# Designing a nanobody against a Sphingomonas DUF6883 protein

The target is a DUF6883 domain-containing protein from Sphingomonas, and the sequence here may be a single domain of it.

Target sequence: MARLSGGRLISEAKVTDYLLNPAHAVGRSKAAFFERFGFSVDRPVELLEALLAHPEANAVVDVAESAYGIKSVVQCRLDTPDGRNPCVRSVWFLETGSRLQRLVTAYPFQGG

The site combines a face of strands, bearing Lys71, Phe93 and Val104, with neighbouring helices and loops, bearing Lys14, Tyr18 and Val26. The binder is a 112-residue nanobody.

Starting sequence: EVQLVESGGGLVQAGGSLRLSCVASGISLGLTVTAWYRQPPGNERDWVATIFDEDTDYADSVKGRFTVSRDNAKNTLYLQMNSLEPEDTATYYCWDNLYNIWGQGTLVTVSS

A model of the two together, with the target as the first chain:
């Protein structure tokens, strides 16, 4: 409850085609954000590793349940290449019957 | 297993209104990022609107005329389209970010 449980899965396509894709209509604002902090689609493993580690260093702040699974939101500090380590929310989905949390999305969080 | 089915398309006169529906199975729309896209005849698929949690976003061409919403109890995404123009003619698609799944589309034709 304080930390995200289970294994974690992020497809490389989620990073290269969505989160770091400035041409993706839904994801391009996220791409602009992550690029500003030093991530690049040319080095997708850096963002993939940072997001995989995000739930190890940060607590779950919100949970929503459904018949199909559980959404968990992890907040705050994301380790970034430029060292500024901004506050980010990563959103994870645990499908009913699965042991693997799948990344839904990630976005900047400005609490105050 | 995951399926998105659009409906509500048809022929409407310019200035009219139409409401599209996208019913999901195998996924809870309230727990993922979902969007409407449209493909005008002979053109590429264009983003229309996105909803995640309570946050919505719209393409500039539809702001103020279209409204995206979701009914979690019915697991249904809606697109309310008002003040329709001939340029809104397209096949409209529902999209889910978690699994990168598209529906089959529903055709909207706006006559002048």

Numbering is sequential along each chain, without an antibody numbering scheme. Each round alters the parent sequence, the best design so far. However plausible, the structures and binding effects are predictions, not measurements.

## Round 1: G26W, I27K, F52I

Problem: What do G26W and I27K in CDR1 do alongside F52I in CDR2?

Solution: They are expected to reduce affinity sharply. In the parent sequence, Gly26 and Ile27 only graze target Tyr68, while Phe52 rests on target Val91 and Thr105. The variant cannot be placed reliably, so no single change can be blamed, and all are dropped.

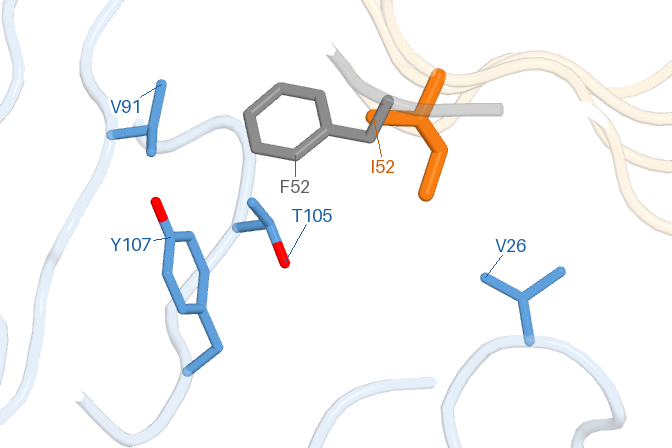
F52I near target Val26, Val91, Thr105 and Tyr107, with the old side chain gray, the new one orange and target residues blue. Only one of the repeated predictions is pictured each time, with dashes for its possible hydrogen bonds; only those that persist from model to model count as bonds in the text.

## Round 2: L31E, L98Q

Problem: What if two leucines turn polar, through L31E in CDR1 and L98Q in CDR3?

Solution: A large drop in affinity is expected, and the parent sequence stays. Binder Leu31 lies against target Ala64, Lys71 and Phe93, and Leu98 against target Phe93, Arg102 and Val104. No dependable pose emerges, perhaps because polar groups cover this largely hydrophobic patch poorly.

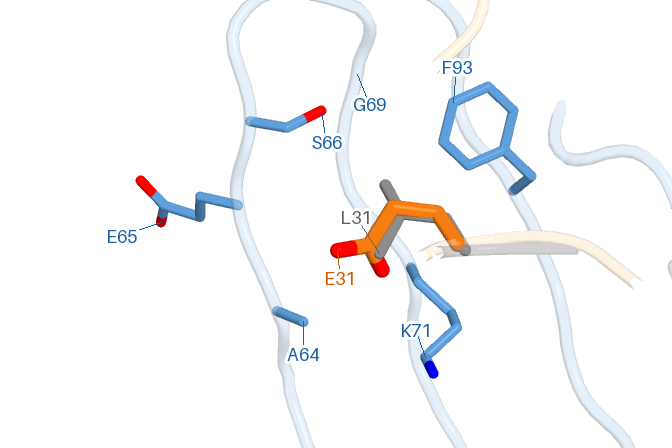
L31E near target Ala64, Lys71 and Phe93.

## Round 3: L31F

Problem: How does L31F fare alone in CDR1?

Solution: It is expected to enhance affinity and is carried forward. Phe31 keeps the leucine's contacts with target Ala64, Lys71 and Phe93 and adds Glu65 and Ser66. The broad ring probably covers more of the strand face, outweighing a lost contact between binder Phe52 and target Val91.

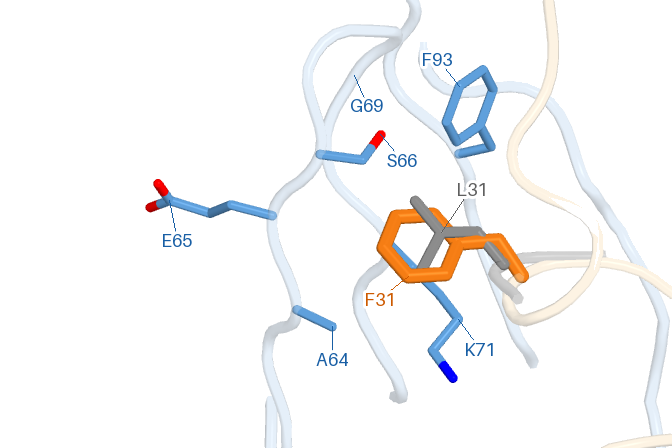
L31F with target Ala64, Glu65, Ser66, Lys71 and Phe93.

## Round 4: D53Y, L98Y

Problem: What follows from two tyrosines, D53Y in CDR2 and L98Y in CDR3?

Solution: The pair is expected to reduce affinity and is not kept. Asp53 has no steady partner in this parent sequence, whereas Tyr53 packs against and hydrogen-bonds to target Lys71. Tyr98 retains the leucine's contacts and adds a hydrogen bond to target Glu95. Binder Tyr99 loses its packing on target Arg102, but that hardly explains the result.

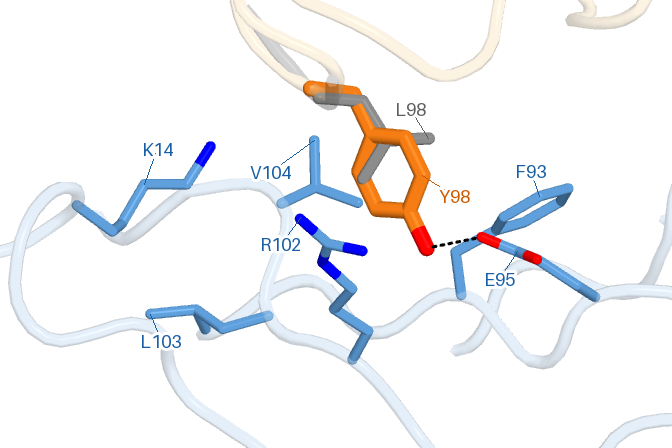
L98Y with target Phe93, Glu95, Arg102 and Val104.

## Round 5: F31Y, T50F, F52L, N97W

Problem: What happens with F31Y in CDR1, T50F and F52L in CDR2, and N97W in CDR3?

Solution: Affinity is expected to fall steeply, so none is retained. No credible pose is found. Binder Asn97 normally hydrogen-bonds to target Lys14 and the Val104 backbone, and Thr50 touches target Val26. Large rings might crowd these spots, though four simultaneous changes leave the cause open.

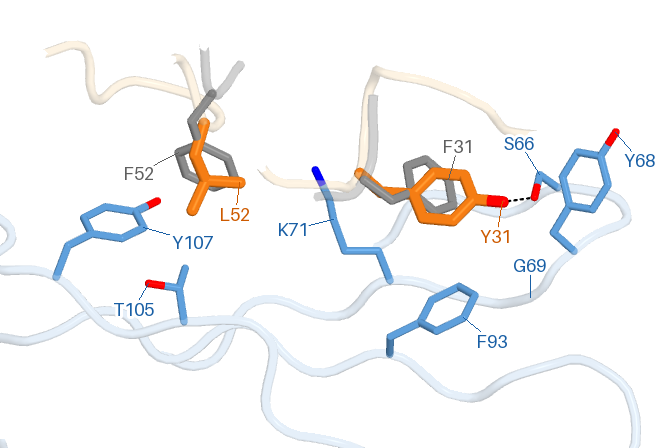
F31Y and F52L near target Lys71, Phe93, Thr105 and Tyr107.

## Round 6: G26D, F31L, T50I, N97D

Problem: How does the binder take G26D and F31L in CDR1, T50I in CDR2 and N97D in CDR3?

Solution: This set is expected to reduce affinity greatly and is discarded. Its pose is too uncertain to read. F31L undoes the gain of round 3, but leucine supports a pose in the starting design, so other changes probably contribute. N97D, for example, removes a hydrogen-bond donor from the side chain beside target Tyr18.

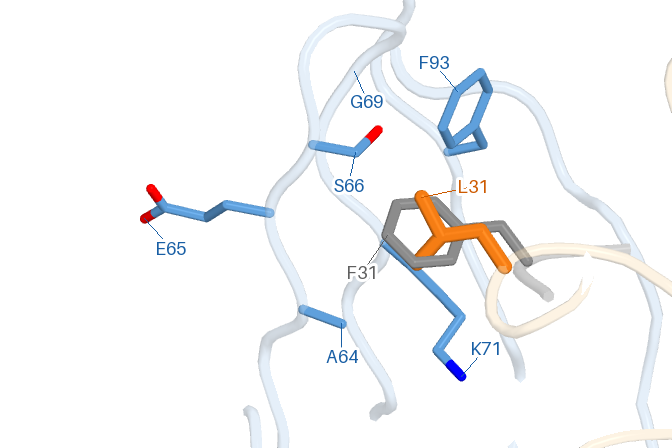
F31L near target Ala64, Glu65, Ser66, Lys71 and Phe93.

## Round 7: D53Y, E54D, T56I

Problem: What comes of D53Y, E54D and T56I, all in CDR2?

Solution: Reduced affinity is expected, leaving the parent sequence in place. Tyr53 again gains packing and a hydrogen bond with target Lys71, while binder positions 54 and 56 make no lasting contact before or after. The contacts do not account for the loss.

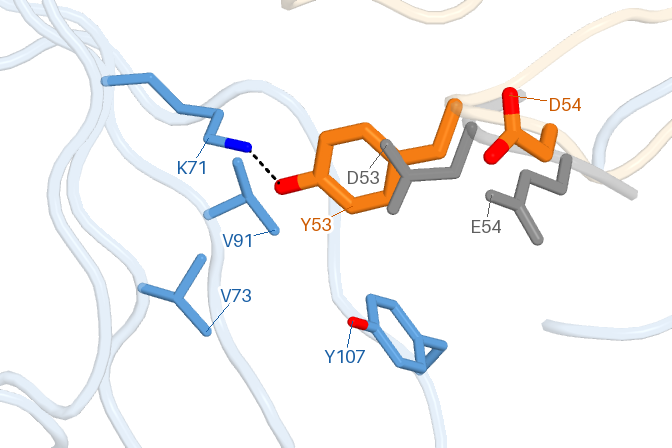
D53Y and E54D near target Lys71, Val73, Val91 and Tyr107.

## Round 8: F52L, D53Y, L98Y

Problem: What if F52L joins D53Y in CDR2 and L98Y in CDR3?

Solution: The trio is expected to reduce affinity drastically and is set aside. The two tyrosines allow a pose in round 4, but here none is convincing. This suggests that the parent sequence depends on the Phe52 ring, which lies on target Thr105 and Tyr107.

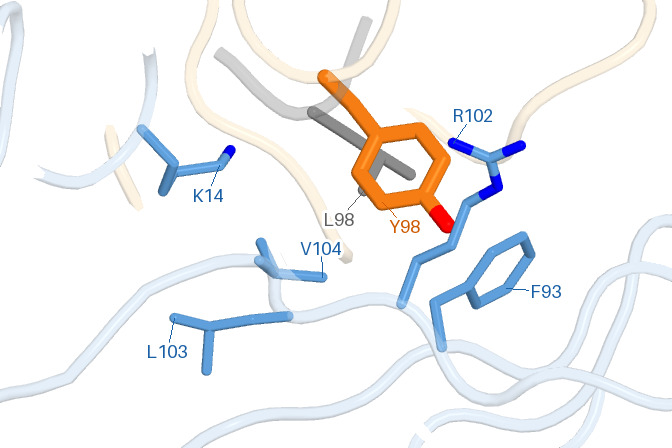
L98Y near target Phe93, Arg102 and Val104.

## Round 9: I27K

Problem: What does I27K do on its own in CDR1?

Solution: It is expected to reduce affinity and is dropped. Ile27 only brushes target Tyr68, whereas Lys27 forms a salt bridge with target Glu95, and binder Ser28 settles against target Tyr68. These gains leave the outcome unexplained, although an exposed salt bridge often barely repays the cost of shedding water.

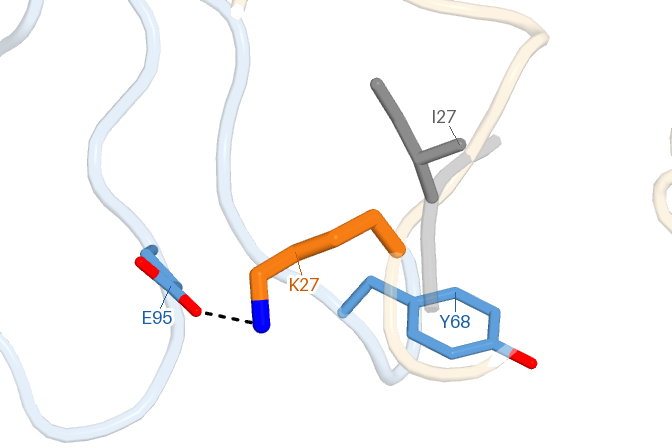
I27K with target Tyr68 and Glu95.

## Round 10: F52L, D53Y

Problem: How do F52L and D53Y fare as a pair in CDR2?

Solution: A severe reduction in affinity is expected, and the parent sequence stands. As in round 8, there is no reliable pose. In this background, Tyr53 apparently cannot make up for removing the Phe52 ring from target Thr105 and Tyr107.

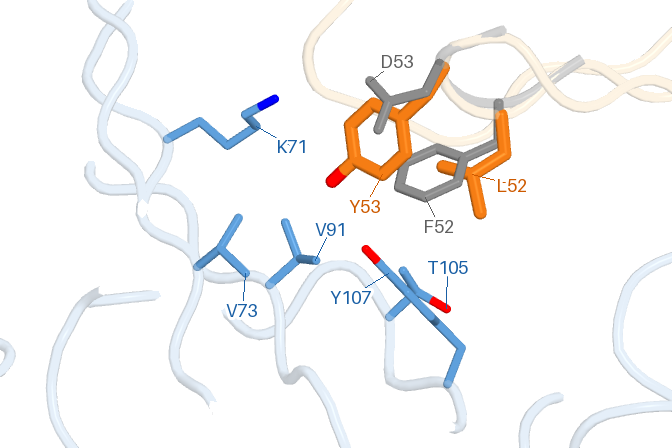
D53Y and F52L near target Lys71, Val91, Thr105 and Tyr107.

## Round 11: V33E, E54D

Problem: What is the effect of V33E in CDR1 with E54D in CDR2?

Solution: Together they are expected to enhance affinity, and both are kept. Val33 simply touches target Thr105, but Glu33 forms a salt bridge with target Lys30, hydrogen-bonds to Tyr18 and packs against Val26. Binder Asn97 also gains a hydrogen bond to target Tyr18. Position 54 has no steady contact either way, so the glutamate is the likelier contributor, though it is not tested alone.

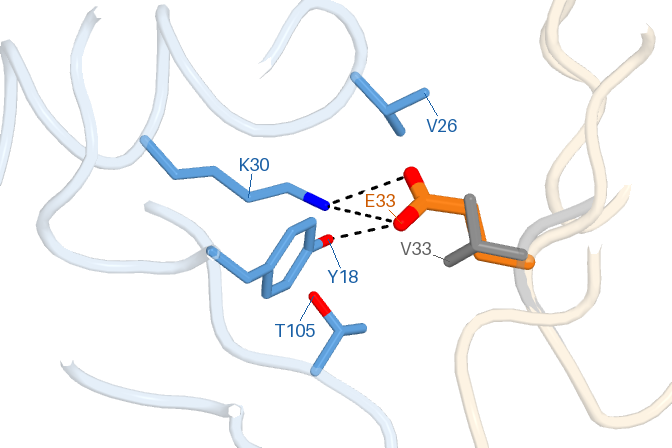
V33E with target Tyr18, Val26, Lys30 and Thr105.

## Round 12: S28K, F52L, N97S, L98A

Problem: What results from S28K in CDR1, F52L in CDR2, and N97S and L98A in CDR3?

Solution: These changes are expected to reduce affinity substantially, and none survives. Ser97 keeps its bonds to the target's Val104 backbone and, through its own backbone, to Lys14, but loses Tyr18. Ala98 gives up target Phe93 and Arg102, and Leu52 gives up Thr105. The three smaller side chains probably leave gaps that new contacts, such as binder Lys28 on target Ser66, cannot offset.

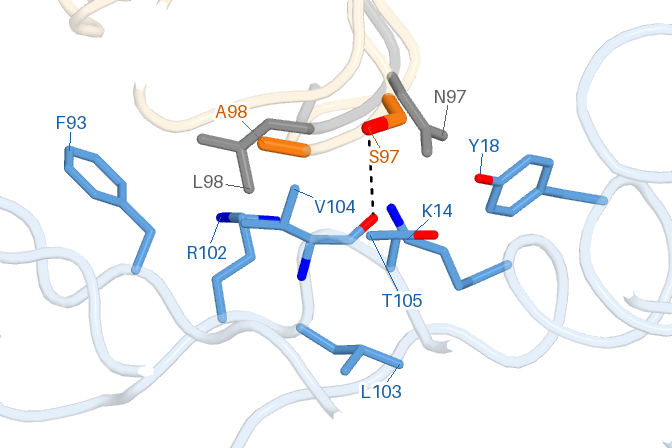
N97S and L98A with target Lys14, Tyr18, Phe93, Arg102 and Val104.

## Round 13: T34P, F52L, D53Y

Problem: What happens when T34P in CDR1 accompanies F52L and D53Y in CDR2?

Solution: The combination is expected to enhance affinity and becomes the parent sequence. Tyr53 trades the salt bridge that Asp53 makes here with target Lys71 for packing on Lys71, Val91, Thr105 and Tyr107. It takes over the place of Phe52, while Leu52 only skims the target around Val26. Binder Glu33 exchanges target Val26 for a hydrogen bond to Thr105, and Asn97 loses hydrogen bonds to target Lys14 and Tyr18.

Why does this differ from round 10? Pro34, like the threonine before it, has no steady target contact, but may reshape the binder. V33E and E54D are also present now, so proline cannot take sole credit.

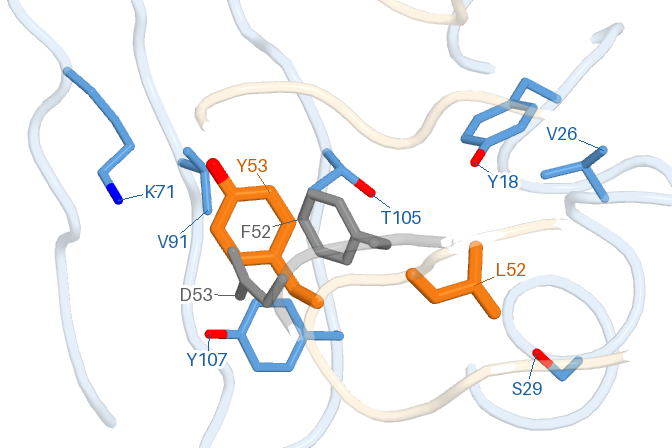
D53Y and F52L with target Val26, Lys71, Val91, Thr105 and Tyr107, the old binder laid onto the new pose.

## Round 14: T32S, D55S, L98Y, N100D

Problem: What about T32S in CDR1, D55S in CDR2, and L98Y and N100D in CDR3?

Solution: Enhanced affinity is expected, and all four go forward. Tyr98 preserves the leucine's packing on target Phe93, Arg102 and Val104 and adds a hydrogen bond to Glu95. Binder Ser28 gains one to target Ser66. Position 32 still only grazes target Val104, and position 55 stays unengaged.

Against this, binder Asp100 sits near the like-charged target Asp17, and binder Asp57 loses a salt bridge to target Arg28. Tyr98 may drive the gain, but similar contacts accompany a loss in round 4, so any benefit seems to depend on context.

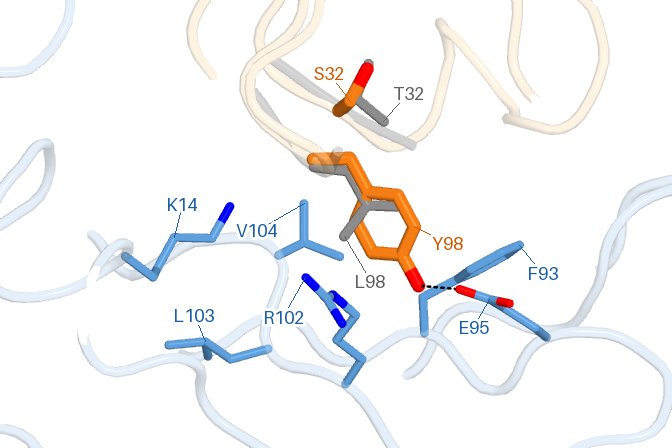
L98Y and T32S with target Phe93, Glu95, Arg102 and Val104.

## Round 15: S28R

Problem: What does S28R alone do in CDR1?

Solution: It is expected to reduce affinity, so serine stays. The arginine leans on target Ser66 and Tyr68 but forfeits the hydrogen bond to Ser66, and binder Phe31 loses touch with target Glu65. A small hydroxyl seems to suit this edge better than a long, charged chain.

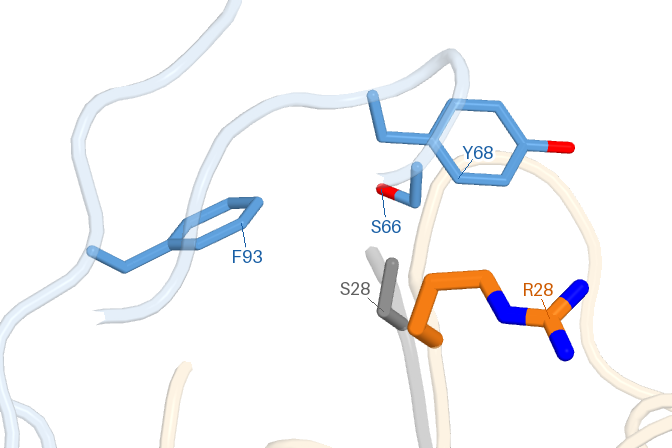
S28R with target Ser66, Tyr68 and Phe93.

## Round 16: G26P, F31I

Problem: How do G26P and F31I fare together in CDR1?

Solution: Affinity is expected to decline, and neither is kept. Pro26 packs on target Tyr68, which glycine only grazes, and binder Asp57 regains its salt bridge to target Arg28. However, Ile31 holds only target Lys71 and Phe93, losing Ala64, Glu65 and Ser66, and binder Ser28 loses its hydrogen bond. Reduced coverage at position 31 is a likely cause, consistent with round 3.

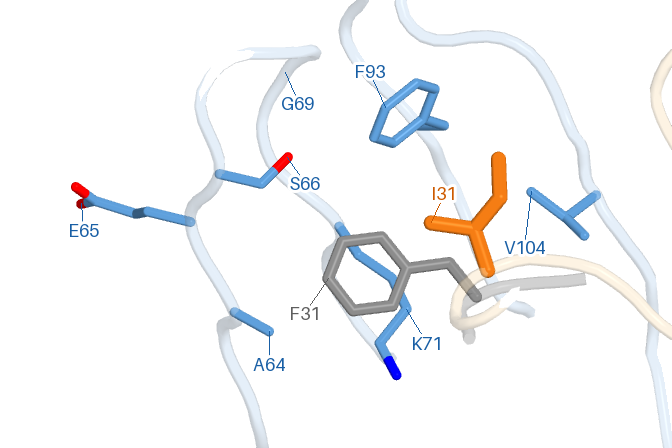
F31I with target Ala64, Glu65, Ser66, Lys71 and Phe93.

## The best design

The best design comes from round 14 and carries L31F, T32S, V33E, T34P, F52L, D53Y, E54D, D55S, L98Y and N100D. It is expected to have far higher affinity than the starting design, and its interface is modelled with confidence.

Final sequence: EVQLVESGGGLVQAGGSLRLSCVASGISLGFSEPAWYRQPPGNERDWVATILYDSTDYADSVKGRFTVSRDNAKNTLYLQMNSLEPEDTATYYCWDNYYDIWGQGTLVTVSS

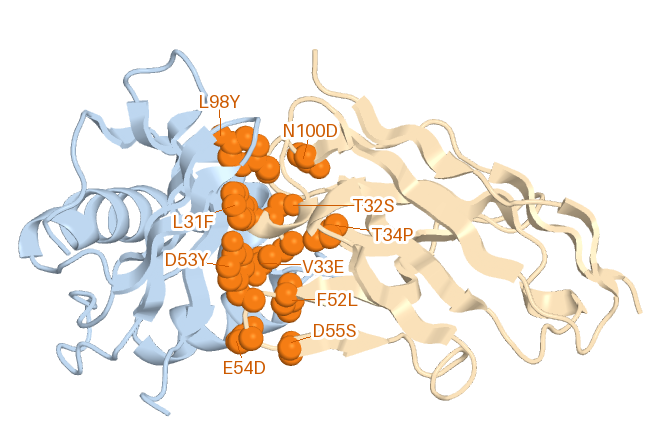
The whole final complex, with the target pale blue, the binder pale orange and side chains that differ from the start as orange spheres.

## What this target wants

The predictions favor aromatic cover across the target's strands. Binder Phe31, the only gain shown by a single change, spans target Ala64 to Ser66, Lys71 and Phe93. Position 98 suits a large side chain on target Phe93, Arg102 and Val104. Target Thr105 and Tyr107 call for a CDR2 ring, either Phe52 or, in the later background with Pro34, Tyr53.

They also favor well-placed polar groups: binder Glu33 by target Tyr18, Lys30 and Thr105, Asn97 by Lys14 and Val104, Tyr99 by Glu95, and Ser28 by Ser66. Binder Tyr37, Trp47, Thr50 and Trp95 cover the target loop from His24 to Val26.

The predictions disfavor lysine at binder position 27 and arginine at 28. On the weaker evidence of combined changes, they also argue against smaller side chains at 31 and 98, making both polar and nonaromatic, replacing Asn97, or removing Phe52 without another ring settling into its place.